How does a small helical protein hold on to a surface where greasy side chains sit right beside charged ones? Covering hydrocarbon is generally favorable, but covering a charge means stripping away its water, and something has to repay that cost. That is the problem posed by our target, an RNA-binding protein from an unclassified Bdellovibrio, or possibly one domain of it.

Here is the target: MSEVKPHIVRRTKTIDEVPKSFQGNLPKEQVVEDLKNRIEGLLKMIVEDSNDVGISVVQGERTTVFAVSCQRHNIARILGRKGKTIDAIRTLVTSVTGRYGFRAVVEVPYFEEVKISE

And here is the starting minibinder, 92 residues long: NVEEELEELLEDFAEYFGEVIDELMEKAEEDDEVSDELEEIIGFQIYFYGQYLEQVEEFISEGDIEDALEYAQIYIPRAKSTLEKIWDIYIQ

The predicted pose of the binder on its target:
Amino acid sequence: MSEVKPHIVRRTKTIDEVPKSFQGNLPKEQVVEDLKNRIEGLLKMIVEDSNDVGISVVQGERTTVFAVSCQRHNIARILGRKGKTIDAIRTLVTSVTGRYGFRAVVEVPYFEEVKISE
Amino acid sequence: NVEEELEELLEDFAEYFGEVIDELMEKAEEDDEVSDELEEIIGFQIYFYGQYLEQVEEFISEGDIEDALEYAQIYIPRAKSTLEKIWDIYIQ
Repeated sequence: MSEVKPHIVRRTKTIDEVPKSFQGNLPKEQVVEDLKNRIEGLLKMIVEDSNDVGISVVQGERTTVFAVSCQRHNIARILGRKGKTIDAIRTLVTSVTGRYGFRAVVEVPYFEEVKISE
Repeated sequence: NVEEELEELLEDFAEYFGEVIDELMEKAEEDDEVSDELEEIIGFQIYFYGQYLEQVEEFISEGDIEDALEYAQIYIPRAKSTLEKIWDIYIQ
């Protein structure tokens, strides 16, 4: 019927006790898809028309590329003043991908006519 | 040789990029009012090219020449495709 309350093993945090990776056994493809969706969600909060933003993944043997696509008028908002917004996103991506043992580049694609769903 | 292949790719694309940008700039100057839209697009393309070079340079500085080569091989075809679309709209 009701089960015993789950016992939670609390780990005293030490350098050696920090998990090597949060989801170290997850397939890279799953991590990439999750990260893609999270980045996309953040970028959609930055622009006024969230349908104008997309992310595509280009998977190389050594490097994963998160290529941002958007309409030209949204590029400046994604970059932020002096590029600080996109740099912050790059920093977070580097931190996450490092934990899972791979490299990623966040790229702001150039002149891209984002498809507009009507 | 990875280093030689990378250098050739970087040099070839730099020449191609420069030639395309020069033609687009000339087109923007030759049209009556100079297309403000085209100048903005050129500015973004130059900025994105600079970002690409910075990423390649970062890989090189960390000793990751193979990563630099792979990224150039991923970037260049997509950059060319974008520049061709811009060209088709504004030049032909």

The binder's second and third helices lie across the target's strands, where Val58, Val65 and Val105 mingle with Arg103 and Glu107. They also reach the target's helices and its loops around Arg62 and Tyr110. Every structure and outcome we discuss is a computational prediction, and none comes from an assay. In each trial, a script makes substitutions in the running best.

## Trial 1: Positions 59 and 70

We begin with F59W/E70D, which outperforms the starting design in silico. On helix 2, Trp59 keeps phenylalanine's contacts with target Arg103 and Val105 and also reaches Thr63. On helix 3, the shorter Asp70 preserves hydrogen bonds to the target's backbone from Glu61 to Thr63, despite sitting near Glu61's negative charge. The binder shifts, perhaps into a closer fit. We cannot separate the two substitutions, and both are carried forward.

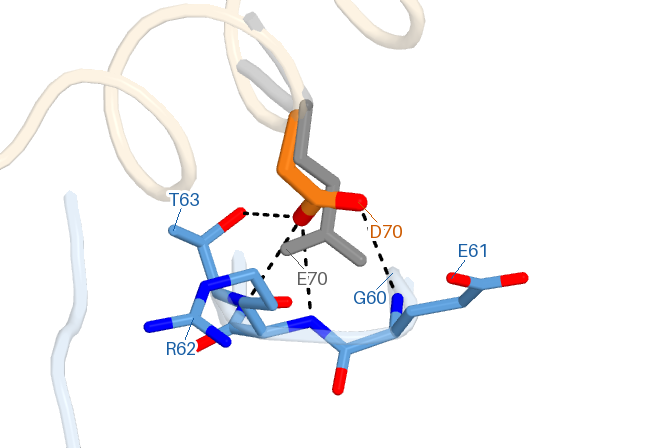
E70D beside target Gly60 to Thr63, with the old binder laid onto the new pose, the old side chain gray, the new orange and target residues blue. Throughout, dashed lines are the polar contacts of just the one model drawn; some don't hold up in repeat predictions, and the text doesn't count them.

## Trial 2: Positions 44 and 60

F44L/I60V is predicted to be tolerated, with no real change, so the running best stays. Leucine on helix 2 covers target Arg72 and Ile75 as phenylalanine does, and adds Phe111. Binder position 60 has no lasting contact either way. An aromatic ring seems dispensable at position 44.

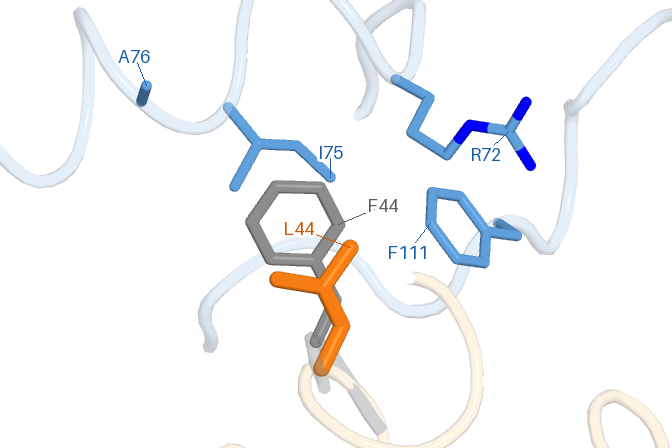
F44L among target Arg72, Ile75, Ala76 and Phe111.

## Trial 3: Positions 51 and 63

Q51E/G63M scores below the running best. The hydrogen bond from binder Gln51 to target Arg90 becomes a salt bridge, which sounds attractive, but the new carboxylate also lies near target Asp87. Repulsion may cancel the gain. Meanwhile Met63 replaces a flexible glycine in the binder's loop without engaging the target, another possible cost.

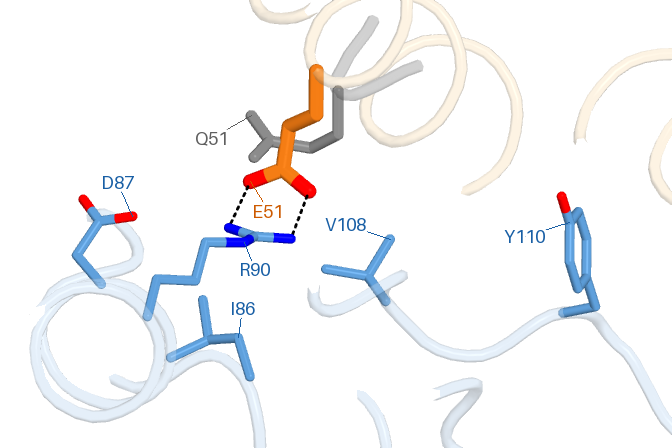
Q51E near target Ile86, Asp87 and Arg90.

## Trial 4: Positions 3, 48, 60 and 75

E3D/F48D/I60K/Y75F is predicted to diminish binding. Binder Phe48 rests against target Ile75, Val108, Pro109 and Tyr110, whereas the short, charged aspartate only grazes that patch. Position 75 also loses its packing against target Tyr110. Since positions 3 and 60 stay off the interface, lost packing is the likeliest explanation.

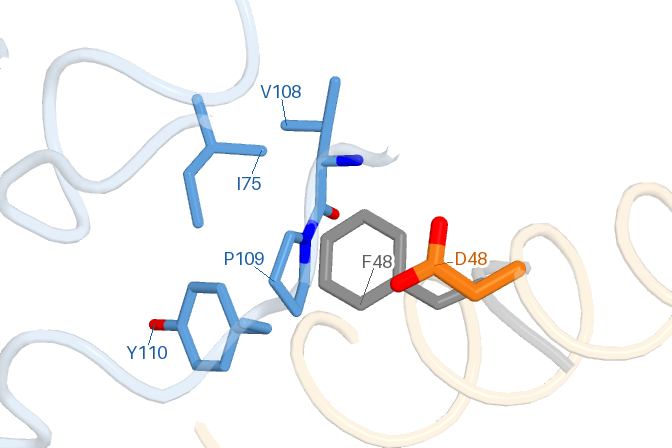
F48D facing target Ile75, Val108, Pro109 and Tyr110.

## Trial 5: Positions 7 and 44

E7L/F44I underperforms in silico. Binder Ile44 meets target Arg72, Ile75 and Phe111, just as leucine does, and position 7 on helix 1 makes no steady contact. The contacts don't explain this result, although isoleucine's branched side chain generally suits a helix less well than leucine's.

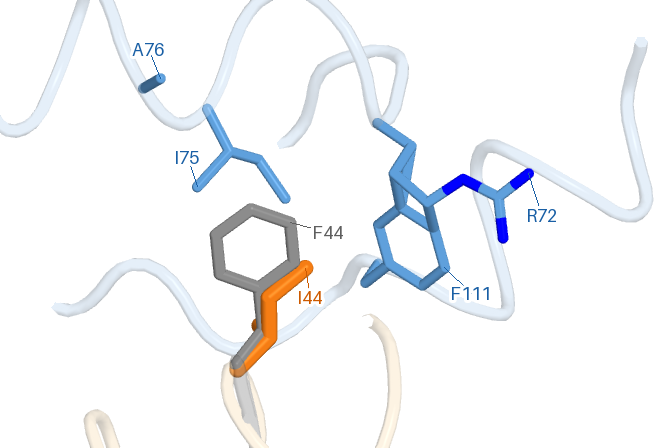
F44I among target Arg72, Ile75, Ala76 and Phe111.

## Trial 6: Positions 67 and 79

D67T/A79I, both on helix 3, is predicted to be damaging. Binder Asp67 forms salt bridges with target Arg62 and Arg103, while neutral threonine merely leans on Arg103. The binder's Ile79 gains packing against target Tyr110, but that may be too little to repay the lost charge pairing.

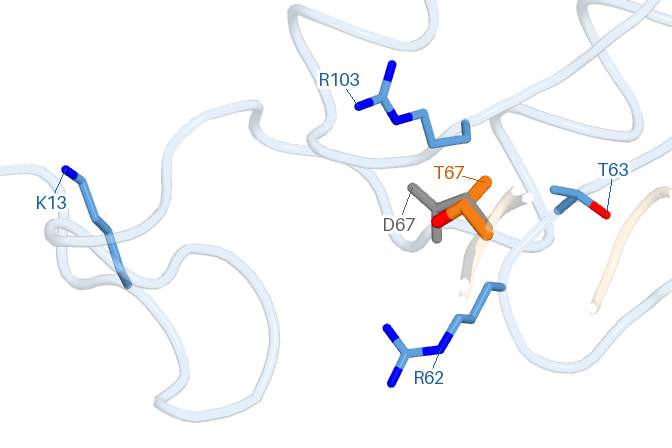
D67T with target Lys13, Arg62, Thr63 and Arg103.

## Trial 7: Positions 7 and 71

E7D/Y71E scores far below the running best, and the variant cannot be placed reliably on the target. Consider what binder Tyr71 does: it covers target Val65, Val105 and Glu107, and hydrogen-bonds to that glutamate. Its replacement would remove the ring and bring acid toward acid. That probably matters more than the substitution at position 7, away from the interface.

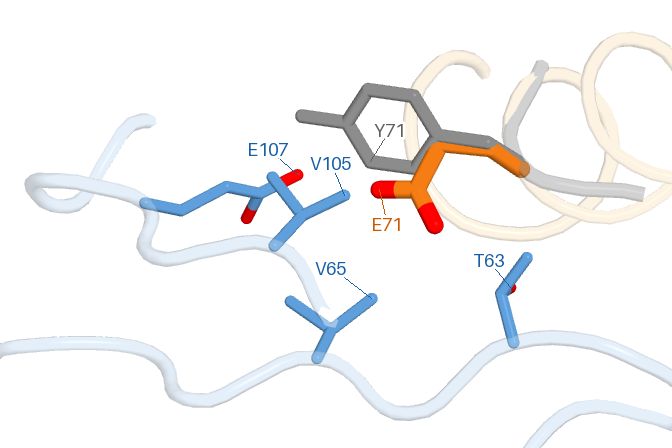
Y71E, laid onto the earlier design's pose, near target Val65, Val105 and Glu107.

## Trial 8: Positions 78 and 79

With R78P/A79S, binding is predicted to diminish sharply. Binder Arg78 lies against target Val58 and pairs with Glu107. Proline does neither, and because it lacks a backbone amide hydrogen, it may also distort helix 3. Position 79 only brushes target Tyr110, whether as alanine or serine.

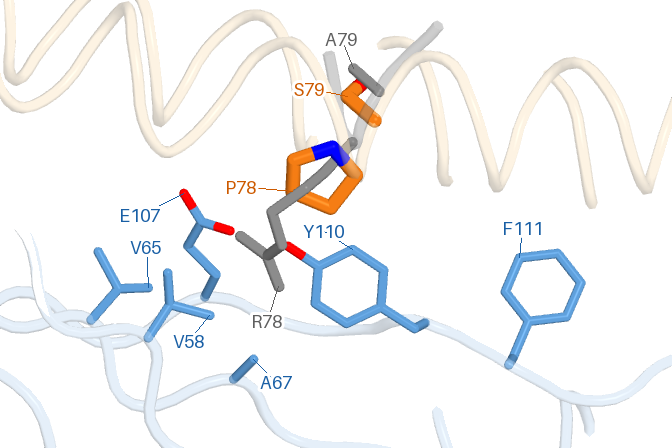
R78P/A79S near target Val58, Glu107 and Tyr110.

## Trial 9: Positions 7 and 78

E7D/R78W underperforms by a wide margin in silico. Tryptophan finds plenty to touch, namely target Val65, Ala67, Tyr110 and Phe111, but gives up arginine's contact with Val58 and its salt bridge to Glu107. With binder position 7 still off the interface, we can infer that extra packing is a poor replacement for what arginine supplies.

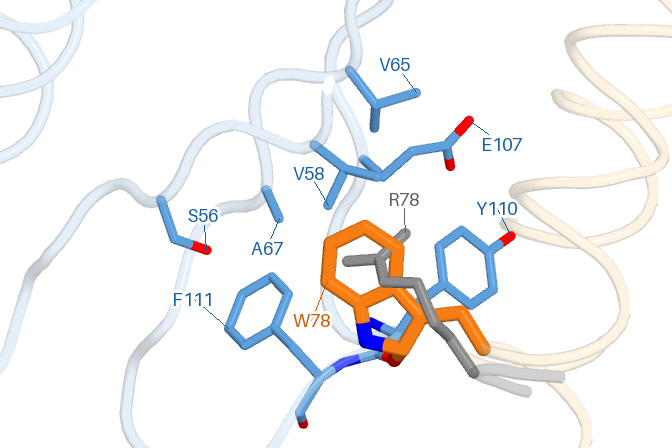
R78W amid target Val58, Val65, Ala67, Glu107, Tyr110 and Phe111.

## Trial 10: Positions 30, 48, 82 and 89

E30S/F48K/T82A/I89K is predicted to boost binding, and becomes the running best. Binder Lys48 keeps packing against target Val108 and Tyr110 and adds a hydrogen bond to the Val108 backbone. Unlike aspartate, lysine offers a long hydrocarbon stem with a donor at its tip, which may suit this loop.

The binder shifts, its Ala82 retains target Tyr110 but loses Phe111, and positions 30 and 89 make no steady contact. Lys48 is an appealing explanation, but all four substitutions arrive together.

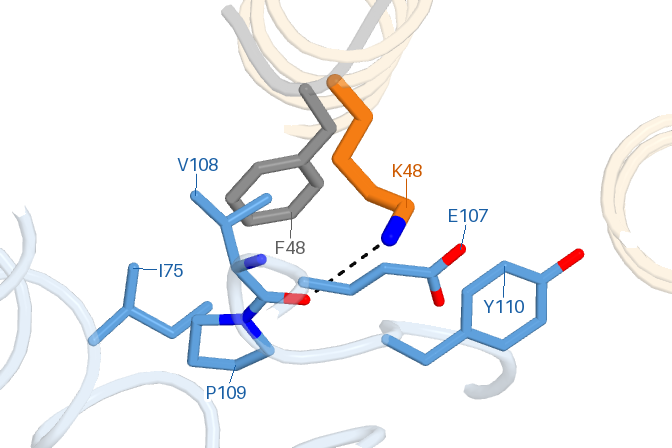
F48K beside target Ile75 and Glu107 to Tyr110.

## Trial 11: Positions 37 and 78

E37Q/R78L is predicted to be severely damaging. Binder position 37 lets go of target Val114, Leu78 holds neither Val58 nor Glu107, and the binder moves. Proline, tryptophan and leucine at position 78 now all accompany large losses, which points toward the arginine, although it is never replaced alone.

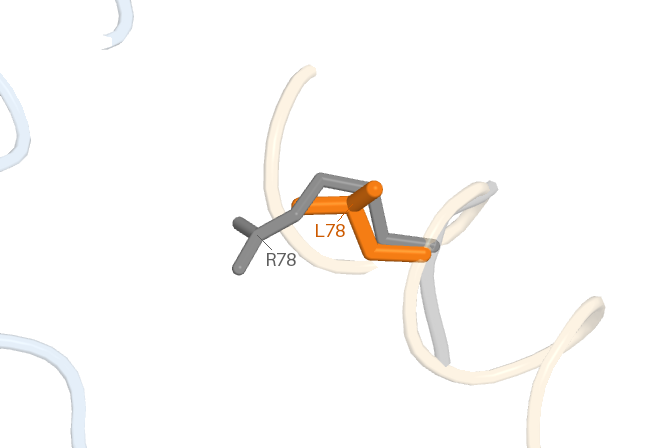
R78L, with the old binder laid onto the new pose and no target residue close enough to draw.

## Trial 12: Positions 37, 41, 70 and 90

E37M/I41M/D70K/Y90E scores far below the running best and yields no trustworthy complex. Binder Asp70 accepts hydrogen bonds from the target's Glu61 to Thr63 loop, something a charged lysine cannot do. The methionines might also disturb packing around target Phe111 and Val114, so the cause remains uncertain. Binder Tyr90 has no steady contact to lose.

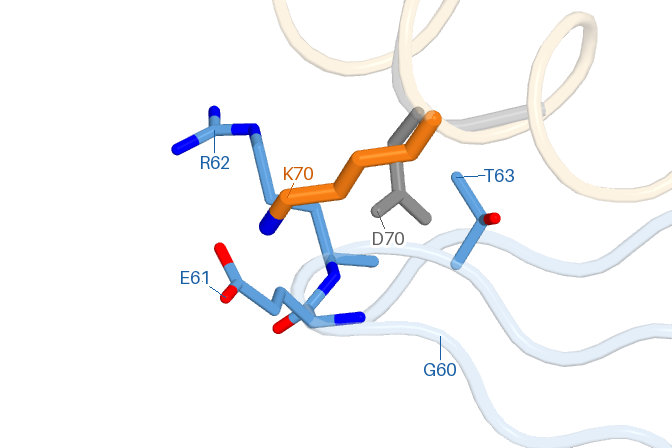
D70K, laid onto the earlier design's pose, beside target Gly60 to Thr63.

## Trial 13: Positions 66, 71, 75 and 82

In silico, E66M/Y71Q/Y75A/A82M underperforms heavily, and its placement is unresolved. These helix 3 substitutions remove the acid that pairs with target Arg62 and the ring that covers Val65 and Val105, and add bulk near Tyr110. Binder Tyr75 has only a glancing contact beforehand. Losing Tyr71 is again a plausible cause, though not the only one.

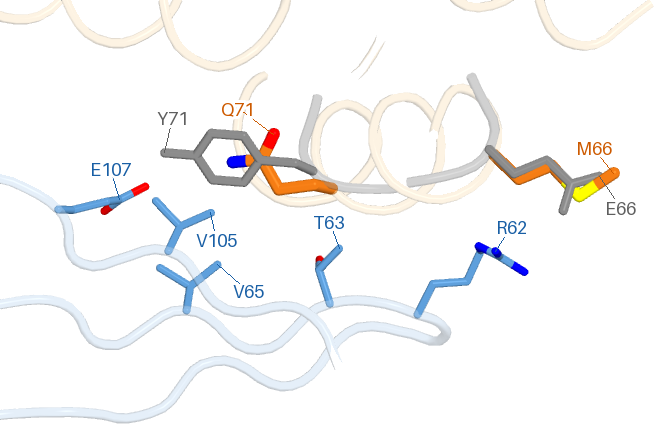
Y71Q/E66M, laid onto the earlier design's pose, near target Arg62, Val65, Val105 and Glu107.

## Trial 14: Positions 30, 59, 82 and 89

S30E/W59F/A82T/K89I restores four starting residues and scores below the running best. Binder Phe59 touches the same target residues as tryptophan, Thr63, Arg103 and Val105, while Thr82 makes less contact with target Tyr110 than alanine does. The smaller ring or the looser fit could contribute, but the contacts don't settle it.

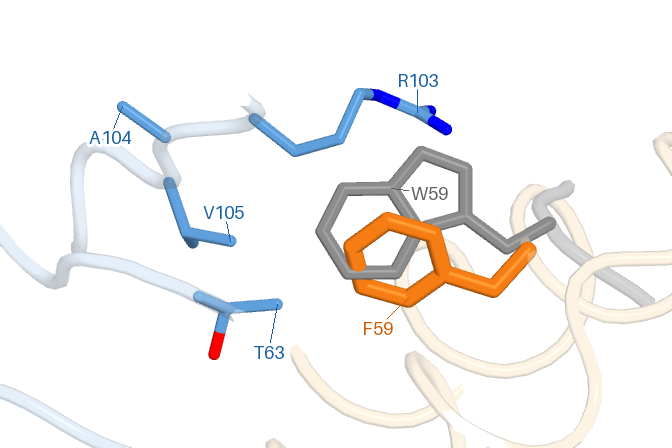
W59F against target Thr63, Arg103, Ala104 and Val105.

## Trial 15: Positions 55 and 64

Q55D/D64P is predicted to diminish binding. Position 55 on helix 2 trades packing against target Val105 for a salt bridge to Arg90. In the binder's loop, proline removes the bridge to target Arg103, and nearby Glu66 loses its bridge to target Arg62. The new pairing apparently cannot cover those losses.

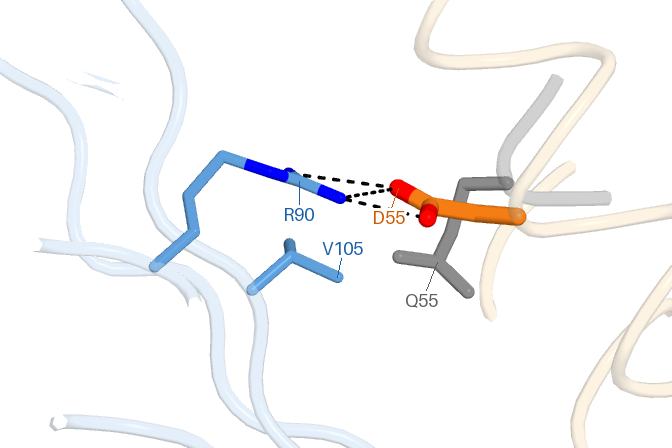
Q55D with target Arg90 and Val105.

## Trial 16: Positions 41, 70, 75 and 79

I41K/D70E/Y75D/A79S is predicted to be very damaging, leaving no dependable arrangement to inspect. Glutamate at binder position 70 grips the target loop in the starting design, so it seems an unlikely sole cause. Lys41 would put a charge where isoleucine meets target Phe111 and Val114, and the binder's Asp75 could repel target Glu107.

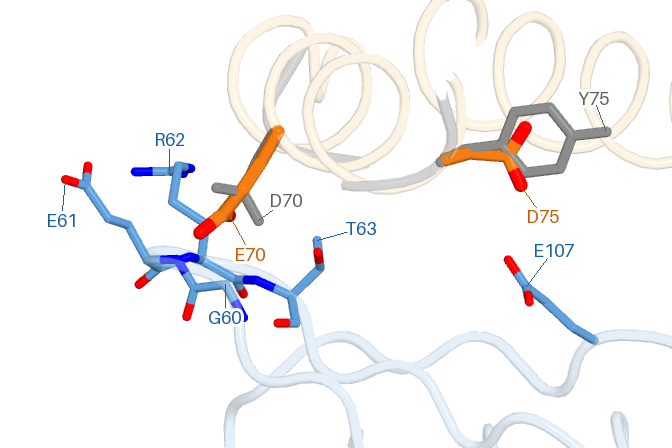
D70E/Y75D, laid onto the earlier design's pose, near target Gly60 to Thr63 and Glu107.

## Trial 17: Positions 62 and 66

E62I/E66R underperforms the running best in silico. Isoleucine at the end of helix 2 forfeits the salt bridge to target Arg103. The binder's Arg66 still lies against target Arg62, but now carries the same charge. Both changes suggest that this arginine-rich edge prefers acidic partners.

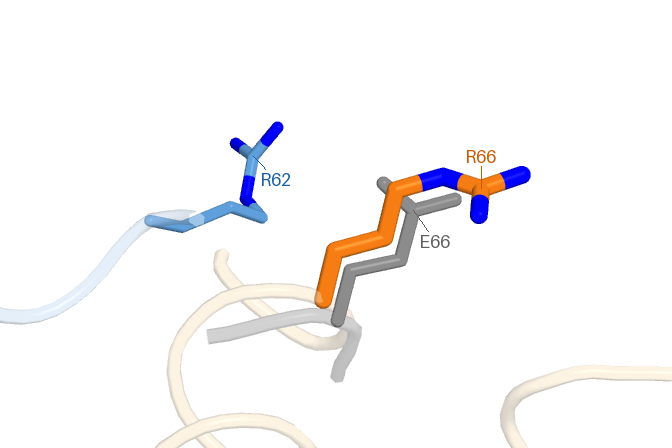
E66R beside target Arg62.

## Trial 18: Positions 44 and 51

F44L/Q51S is predicted to be advantageous, and we carry both forward. Each side chain actually touches less: Leu44 keeps target Ile75 but loses Phe111, and Ser51 scarcely reaches target Arg90. However, binder Tyr47 now hydrogen-bonds to that arginine, and binder Ile41 meets target Arg72. Smaller residues may let their neighbors settle. F44L's earlier neutral showing comes in a different background, so it doesn't isolate the serine's effect.

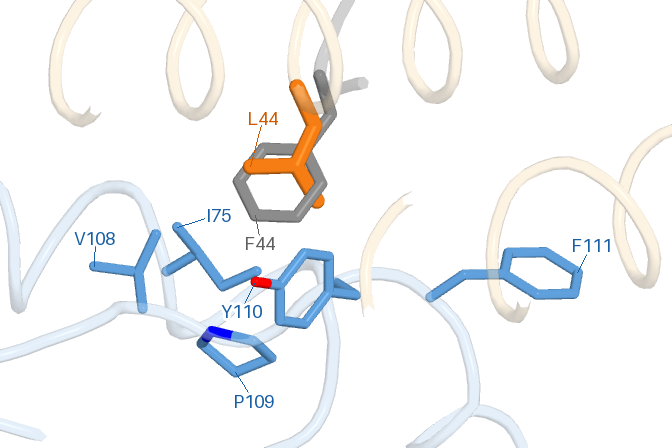
F44L near target Ile75 and Val108 to Phe111.

## Trial 19: Positions 40, 44, 62 and 66

E40D/L44R/E62A/E66F scores far below the running best, with no credible bound position. Binder Glu40 has little contact to lose, but Arg44 would bring a charge against hydrophobic target Ile75. The other two substitutions remove acids paired with target Arg103 and Arg62. These costs may well add up.

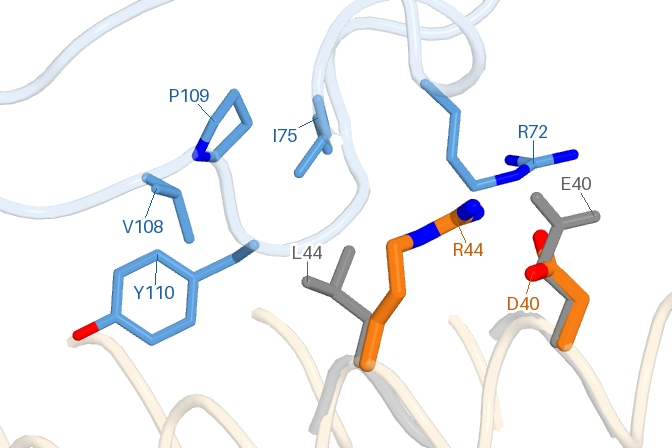
L44R/E40D, laid onto the earlier design's pose, near target Arg72, Ile75 and Val108 to Tyr110.

## What this target asks of a binder

The overall best is the design from trial 18, which scores far above the start in silico and carries E30S/F44L/F48K/Q51S/W59 in place of Phe59, together with E70D/T82A/I89K.

Its sequence is: NVEEELEELLEDFAEYFGEVIDELMEKAESDDEVSDELEEIIGLQIYKYGSYLEQVEEWISEGDIEDALDYAQIYIPRAKSALEKIWDKYIQ

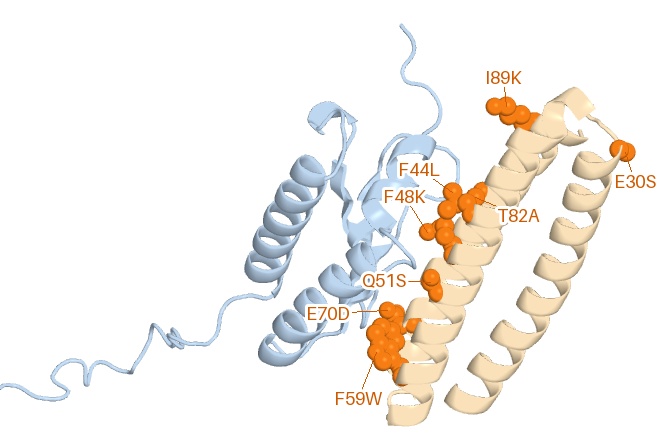
The final complex, with the target pale blue, the binder pale orange and side chains that differ from the start as orange spheres.

The predictions favor side chains that answer both halves of this surface's chemistry. The binder's Tyr71 covers the target's strand valines while hydrogen-bonding to Glu107. Binder Arg78 and Lys48 both pair with that glutamate in the final model and lie against target Tyr110, and Lys48 also bonds to the target's backbone.

Around that center, the predictions favor acids at binder positions 62, 64, 66 and 67, facing target Arg62 and Arg103, and a carboxylate at 70 to accept hydrogen bonds from the target loop. They favor a large aromatic at 59 over target Val105, and leucine at 44 against target Ile75, combined with a small, neutral residue at 51.

They disfavor stripping or reversing the acidic cluster, replacing Tyr71 or Arg78, and putting acids at binder positions 48, 51 or 55. Because every trial combines substitutions, these preferences remain inferences. The recurring lesson is to weigh each new contact against what it displaces and the charges that sit beside it.